The target was a DUF6292 domain-containing protein from Pseudonocardiaceae, or possibly one domain of it: MDWEFDDDSAARALLAYVSKVTRALGLSGECSCVQSDGSRLGAYLALDGHLPGFADRDVALLWEEGRGWAVAVEADSAEPPFVLARLRGPVLPEPAAVARWVEGLDLVDDDRTLLAAR

The starting design was a 63-residue minibinder of four helices: SARRLLEQLIKEGNPGLAIEFLQDAIDTAESEEEREMFQRLRNEVIEAFDDGGLDEFLRRLRR

Structure prediction before any mutation:
Amino acid sequence: MDWEFDDDSAARALLAYVSKVTRALGLSGECSCVQSDGSRLGAYLALDGHLPGFADRDVALLWEEGRGWAVAVEADSAEPPFVLARLRGPVLPEPAAVARWVEGLDLVDDDRTLLAAR
Amino acid sequence: SARRLLEQLIKEGNPGLAIEFLQDAIDTAESEEEREMFQRLRNEVIEAFDDGGLDEFLRRLRR
Repeated sequence: MDWEFDDDSAARALLAYVSKVTRALGLSGECSCVQSDGSRLGAYLALDGHLPGFADRDVALLWEEGRGWAVAVEADSAEPPFVLARLRGPVLPEPAAVARWVEGLDLVDDDRTLLAAR
Repeated sequence: SARRLLEQLIKEGNPGLAIEFLQDAIDTAESEEEREMFQRLRNEVIEAFDDGGLDEFLRRLRR
């Protein structure tokens, strides 16, 4: 057995997977990124809209090696995002399963929220 | 990191997810050598699930 599974190969494969998740969510993928800093893989995927109760904060999905997907809201500058919930189950679930979980969060559209509130 | 992720996918008991991740690695390979390596790895995972040799495969992967 002489294979070498380096971090660059893993990051490319993860980006392909995250792109499938982005498509399942109906997003363009322009606000997603994958990173490897030599010890752990990670991914960030910006979502449209806001979580109820967090209208002033951007919302994102985070993927963390060993932990899987989580939903978070952006913190003040220089602070890490606040994780609010994690998707239970496999660390790389089918993209449709991630999309179904996100649908259950009931995100609120910024443009419709602003127009409707006024 | 990559090796740990593959181990975790296999231990979760869902060979389809491990095979799909390896397929993504094949599809994004930057050299023929890298592509052939991931193809061999994917075939070994499939064989391990078919033959019931997952524990032996995981031991080889950790080396």

The binder's first helix lay against target F5, W63 and the P90–L92 loop. Its second crossed the target helix bearing R12, A13, A16 and K20, and its third and fourth met the target's N-terminal segment around W3. The structures and binding effects described here are plausible, but all were computed and none measured. Each design was made from the best so far, the parent, and compared with it. Residues belong to the binder unless assigned to the target.

The first design, L5M/Q8W/L22M, came out behind in the prediction. In the parent, L5 rested on target W63 and L92, Q8 on target V91, and L22 on target F5. The variant could not be placed reliably, so the loss could not be traced to any one contact.

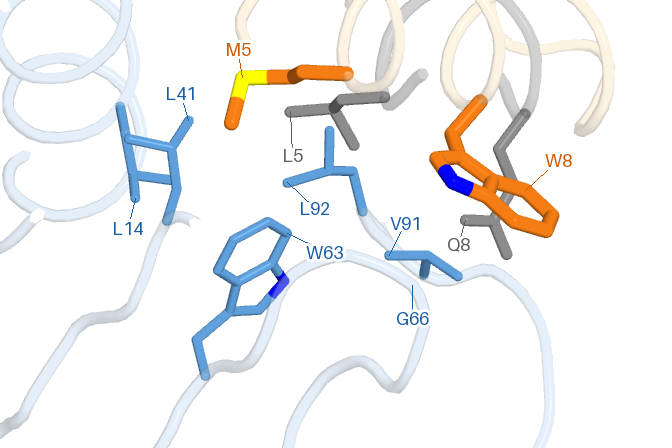
L5M and Q8W near target W63, V91 and L92, with old side chains gray, new ones orange and target residues blue. Dashes in these pictures mark polar contacts in a single prediction; the text goes by what most predictions agree on, which may be fewer bonds.

L5F/M37H/L61F was computed to be unfavorable. It put aromatic rings where L5 had met target W63 and L92, M37 had met target E4, and L61 had grazed target W3. Crowding was possible, but there was no dependable model of the complex to show it.

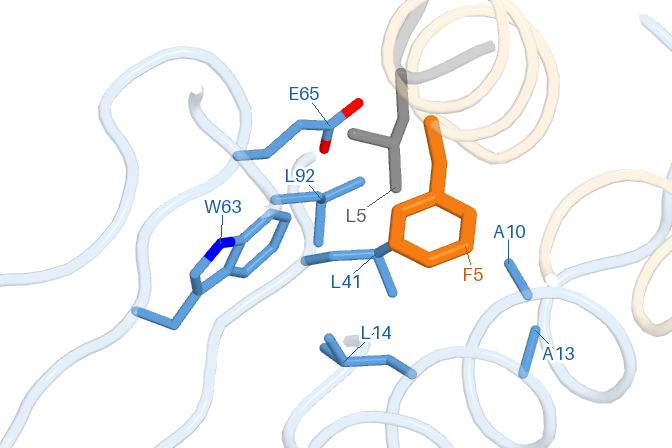
L5F among target L41, W63, E65 and L92.

L41I left predicted affinity about the same. Isoleucine lay against target W3 as leucine had. Although R4 gained a hydrogen bond to the backbone of target S39 and a salt bridge to target E65, no net benefit followed, and the parent was kept.

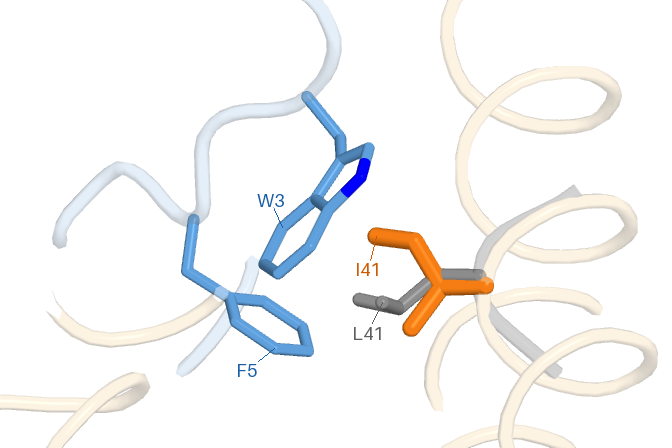
L41I beside target W3 and F5.

With L6M, predicted affinity fell. L6 had leaned on the ring of target F5, and the variant's binding geometry was uncertain. A flexible, unbranched methionine may have supported that ring, or the binder's own helices, less well than leucine.

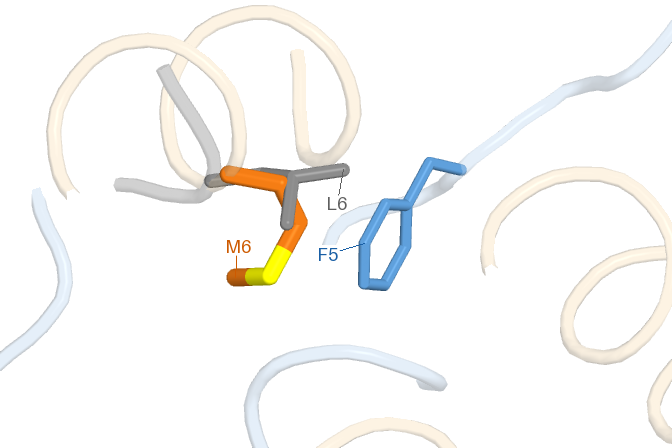
L6M near target F5, with the variant superimposed on the parent's pose.

L5P gave a predicted loss. No trustworthy arrangement of the complex emerged. Proline lacks the amide hydrogen that a helix uses for backbone bonding and has less reach than leucine, so it may have both distorted the first helix and given up contact with target W63 and L92.

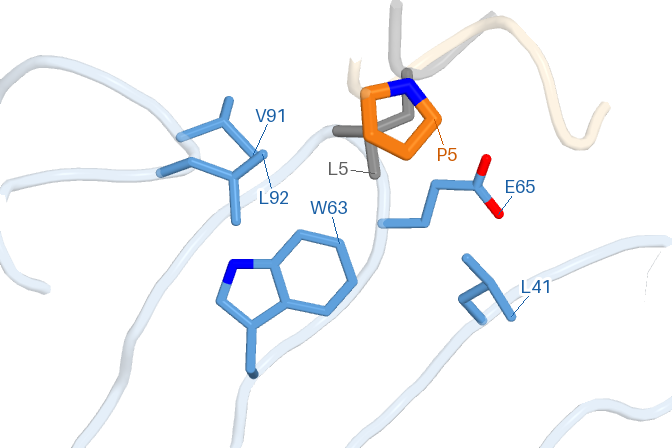
L5P near target W63, E65 and L92.

E12D/L22F/E30Q came out behind in the prediction. It shortened the side chain that bonded to the backbone of target V91, enlarged a leucine touching target F5, and removed the charge that paired E30 with target R12. With the variant's position unresolved, these effects could not be separated.

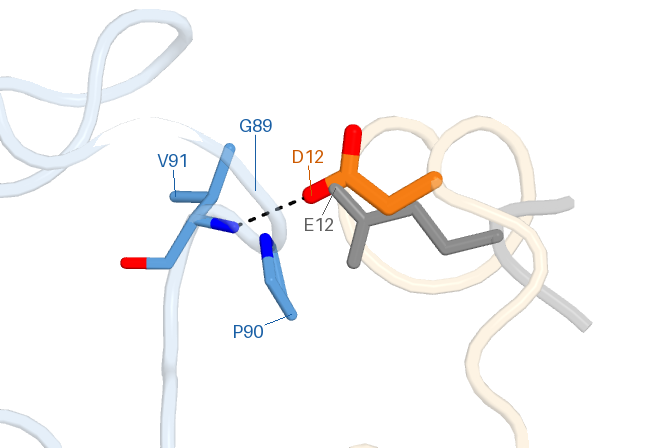
E12D beside target G89, P90 and V91.

L41M was computed to be roughly neutral. Leucine's contact with target W3 was lost, and methionine only brushed target F5, suggesting some tolerance at this third-helix position. The starting design remained the parent.

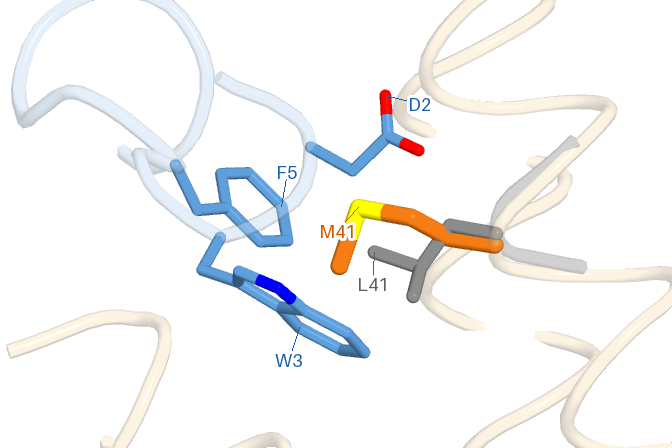
L41M near target D2, W3 and F5.

Predicted affinity rose with L5I, and this design became the parent. Isoleucine kept the contacts with target W63 and L92 and added target E65. Nearby, Q8 formed a hydrogen bond to the backbone of target G66, L9 reached target V91, and N14 reached target P90. Since leucine and isoleucine are isomers, shape was the likely cause: branching closer to the backbone may have seated the first helix better against the target's loops.

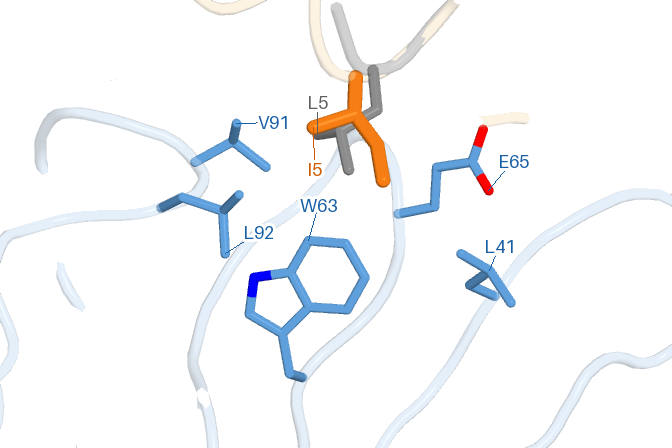
L5I among target W63, E65, V91 and L92.

R63Q brought a predicted gain and was carried forward. The C-terminal arginine had made no lasting contact, and glutamine only grazed target D2. R4 acquired a hydrogen bond to the backbone of target S39, but that bond had also appeared with L41I to no advantage, so the contacts did not readily explain the result.

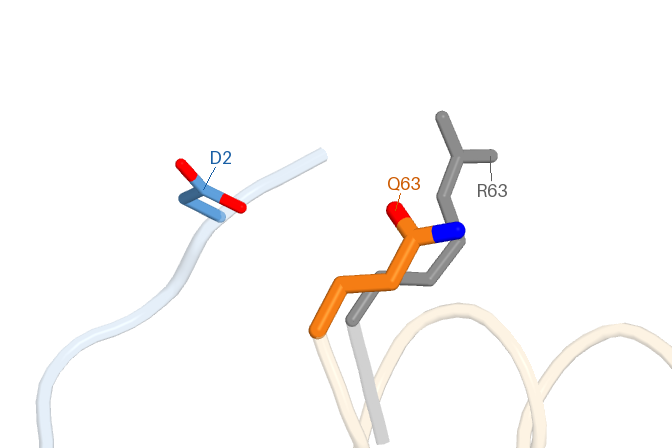
R63Q near target D2.

A2L/E30R/E33R produced a large predicted gain and became the parent. At the start of the first helix, L2 touched target F5 and A10 as alanine had, presumably burying more nonpolar surface. R4 gained a salt bridge to target E65 and F21 reached target L14, while L6 left target F5 and L61 left target W3. In the loop after the second helix, R30 still lay against target R12, but a salt bridge had become a meeting of like charges. E34 also came near the like-charged target D6, and R33 had no steady partner. The added positive charge may have suited an acidic target overall, though no single substitution could be credited.

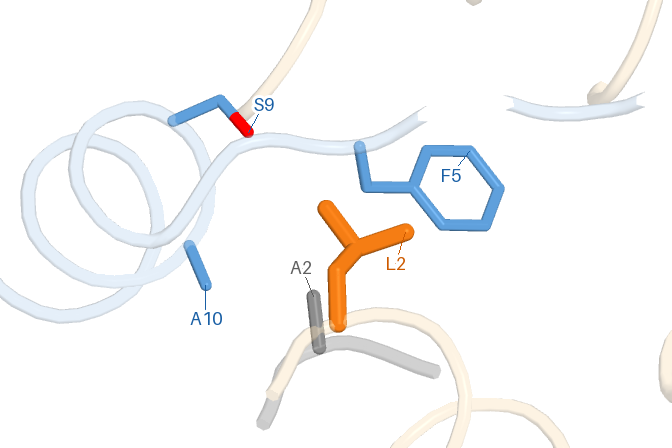
A2L beside target F5, S9 and A10.

D24N/E44S/L58A was computed to be unfavorable. N24 stayed on target A13 and A16, but its neutral amide offered target K20 a hydrogen bond in place of a salt bridge. The short S44 lost glutamate's contacts with target M1 and W3. Either change could have mattered, as could weaker packing within the binder at position 58, which made no steady target contact before or after.

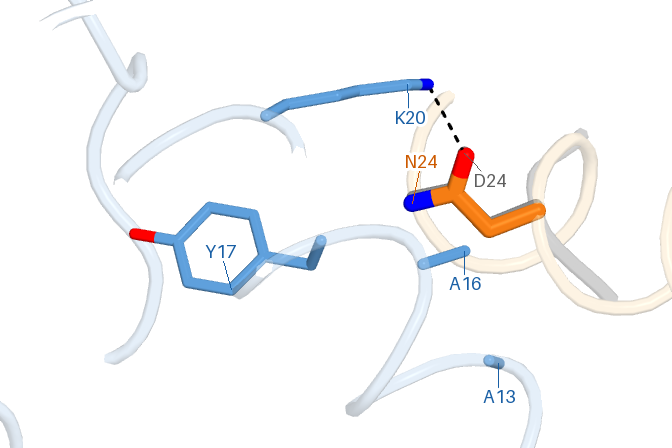
D24N near target A13, A16 and K20.

A25L lowered predicted affinity. Alanine in the second helix had only skimmed target A13, whereas leucine pressed on target S9, R12 and A13. Meanwhile I5 exchanged target W63 and E65 for target A10 and L41, and Q8 lost its bond to target G66. The extra bulk appeared to gain local contact by displacing the first helix.

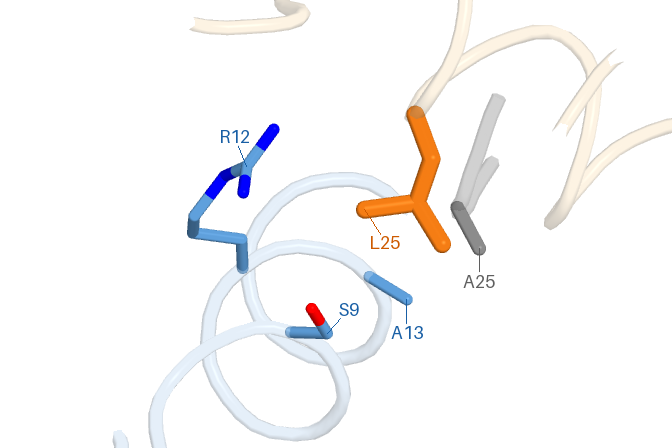
A25L facing target S9, R12 and A13.

R40E/L41I/G53E came out ahead in the prediction, and all three substitutions were retained. E40 lightly touched target M1 as well as W3, I41 kept leucine's contacts with target W3 and F5, and position 53 stayed out of the interface. F57 and L61 closed on target W3 and E12 on target V91, although M37 left target F5. Better enclosure of the tryptophan was a possible explanation. L41I alone had been neutral in an earlier parent, so the gain could be assigned only to the combination.

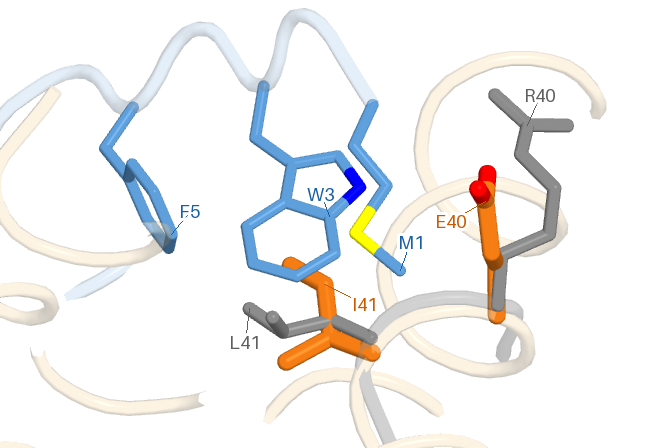
L41I and R40E near target M1, W3 and F5.

Predicted affinity fell steeply with D24N/A25L/E44L. N24 lost the salt bridge to target K20 and the contact with target A13, L25 pushed against target S9, R12 and A13, and L44 kept target W3 but not M1. New polar links formed, including a salt bridge from E20 to target K20, yet S1 lost target L41 and E65, and I5 lost target W63. The new links apparently did not repay the disturbance at the binder's N-terminal end and at position 24.

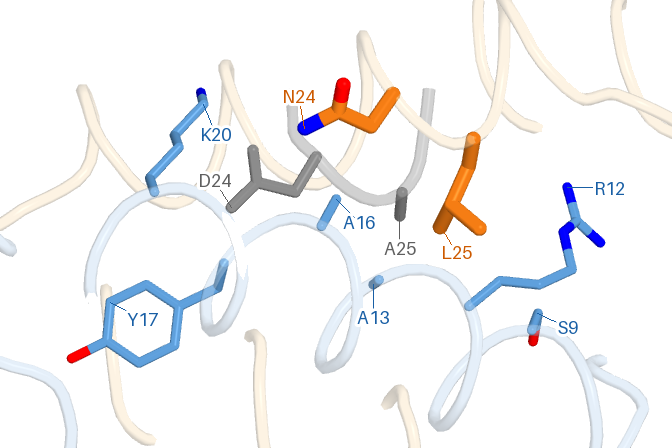
D24N and A25L along target S9, R12, A13, A16 and K20.

S1M/L17W/F21Y came out far behind in the prediction. Methionine touched target A10 and L41 but gave up serine's hydrogen bonds to target S39 and E65. W17 held target P90 but not P93, and Y21 bonded to the backbone of target A10 while losing target L14. I5 also parted from target W63, E65 and L92. Together, the larger side chains may have prevented the close fit of the parent.

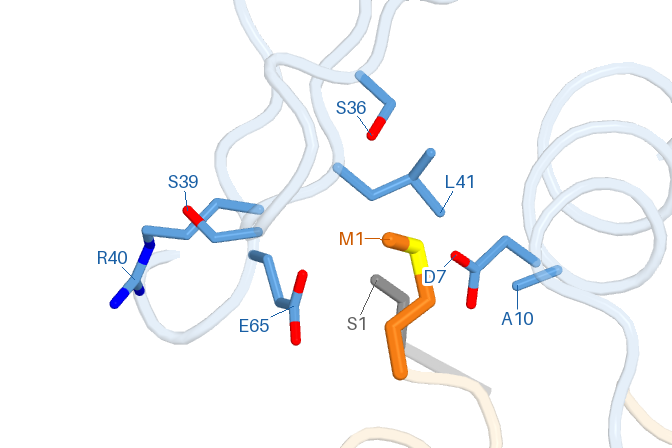
S1M near target A10, S39, L41 and E65.

N14E/A25L/L54P made little difference to predicted affinity and was not adopted. E14 lay on target P90 as asparagine had, and position 54 remained without steady contact. L25 met target S9 and A13, this time without R12. E34 gained a hydrogen bond to target S9 and M37 regained target F5, perhaps offsetting the loss of target L92 by I5, target L14 by F21 and target A16 by D24. How the accompanying substitutions accommodated the leucine was unclear.

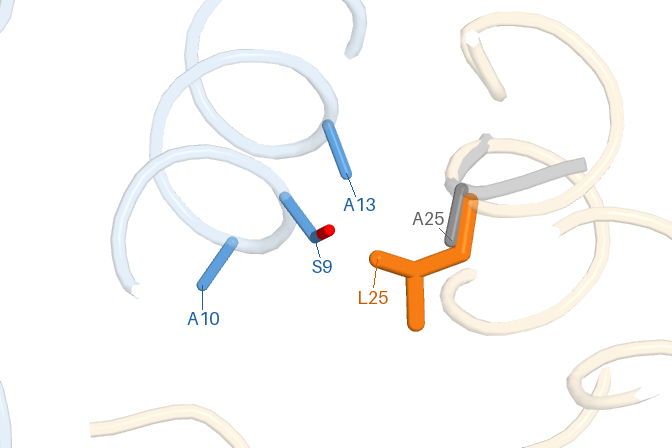
A25L beside target S9, A10 and A13.

A25L alone, in the same parent, gave a predicted loss. Leucine again bore on target S9, R12 and A13. Although I5 reached target A10, and Q8 and E12 engaged target L92, S1 lost target L41 and E65, and R4 lost its bond to target S39. As before, bulk at this position seemed to unseat the binder's N-terminal end.

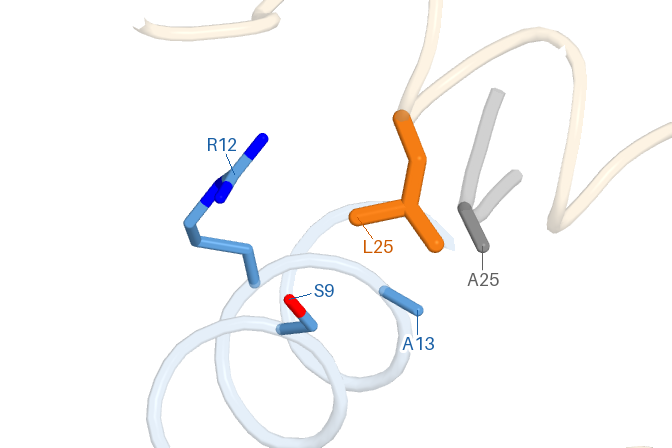
A25L near target S9, R12 and A13.

The best design overall carried A2L/L5I/E30R/E33R/R40E/L41I/G53E/R63Q: SLRRILEQLIKEGNPGLAIEFLQDAIDTARSEREREMFQEIRNEVIEAFDDGELDEFLRRLRQ

It came out far ahead of the starting design in the prediction, and its interface was modelled with confidence.

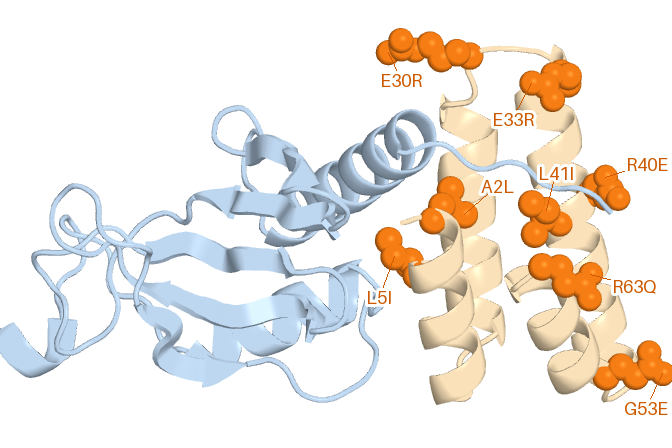
The final complex, with the target pale blue, the binder pale orange and side chains that differ from the start as orange spheres.

The predictions favored a first helix seated closely on the target, with isoleucine at position 5 against target W63 and L92 and, as part of a combination, leucine at position 2 against target F5 and A10. Around these, polar S1, R4, Q8 and E12 bonded to target E65 and the backbone of target S39, G66 and V91. On the second helix, the preferred pattern was nonpolar L17 and F21 over target P90, L92, A13 and L14, an acidic D24 opposite target K20, and a small residue at position 25. Hydrophobic M37, F38, I41, F57 and L61 surrounded target W3 and F5, with some latitude at position 41. The predictions disfavored proline at position 5, methionine at position 6 and, in most settings, leucine at position 25, along with the combinations that neutralized D24 or enlarged positions 1, 17 and 21. Added contacts brought no predicted gain when they came at the expense of the hold of S1 or I5 on the target.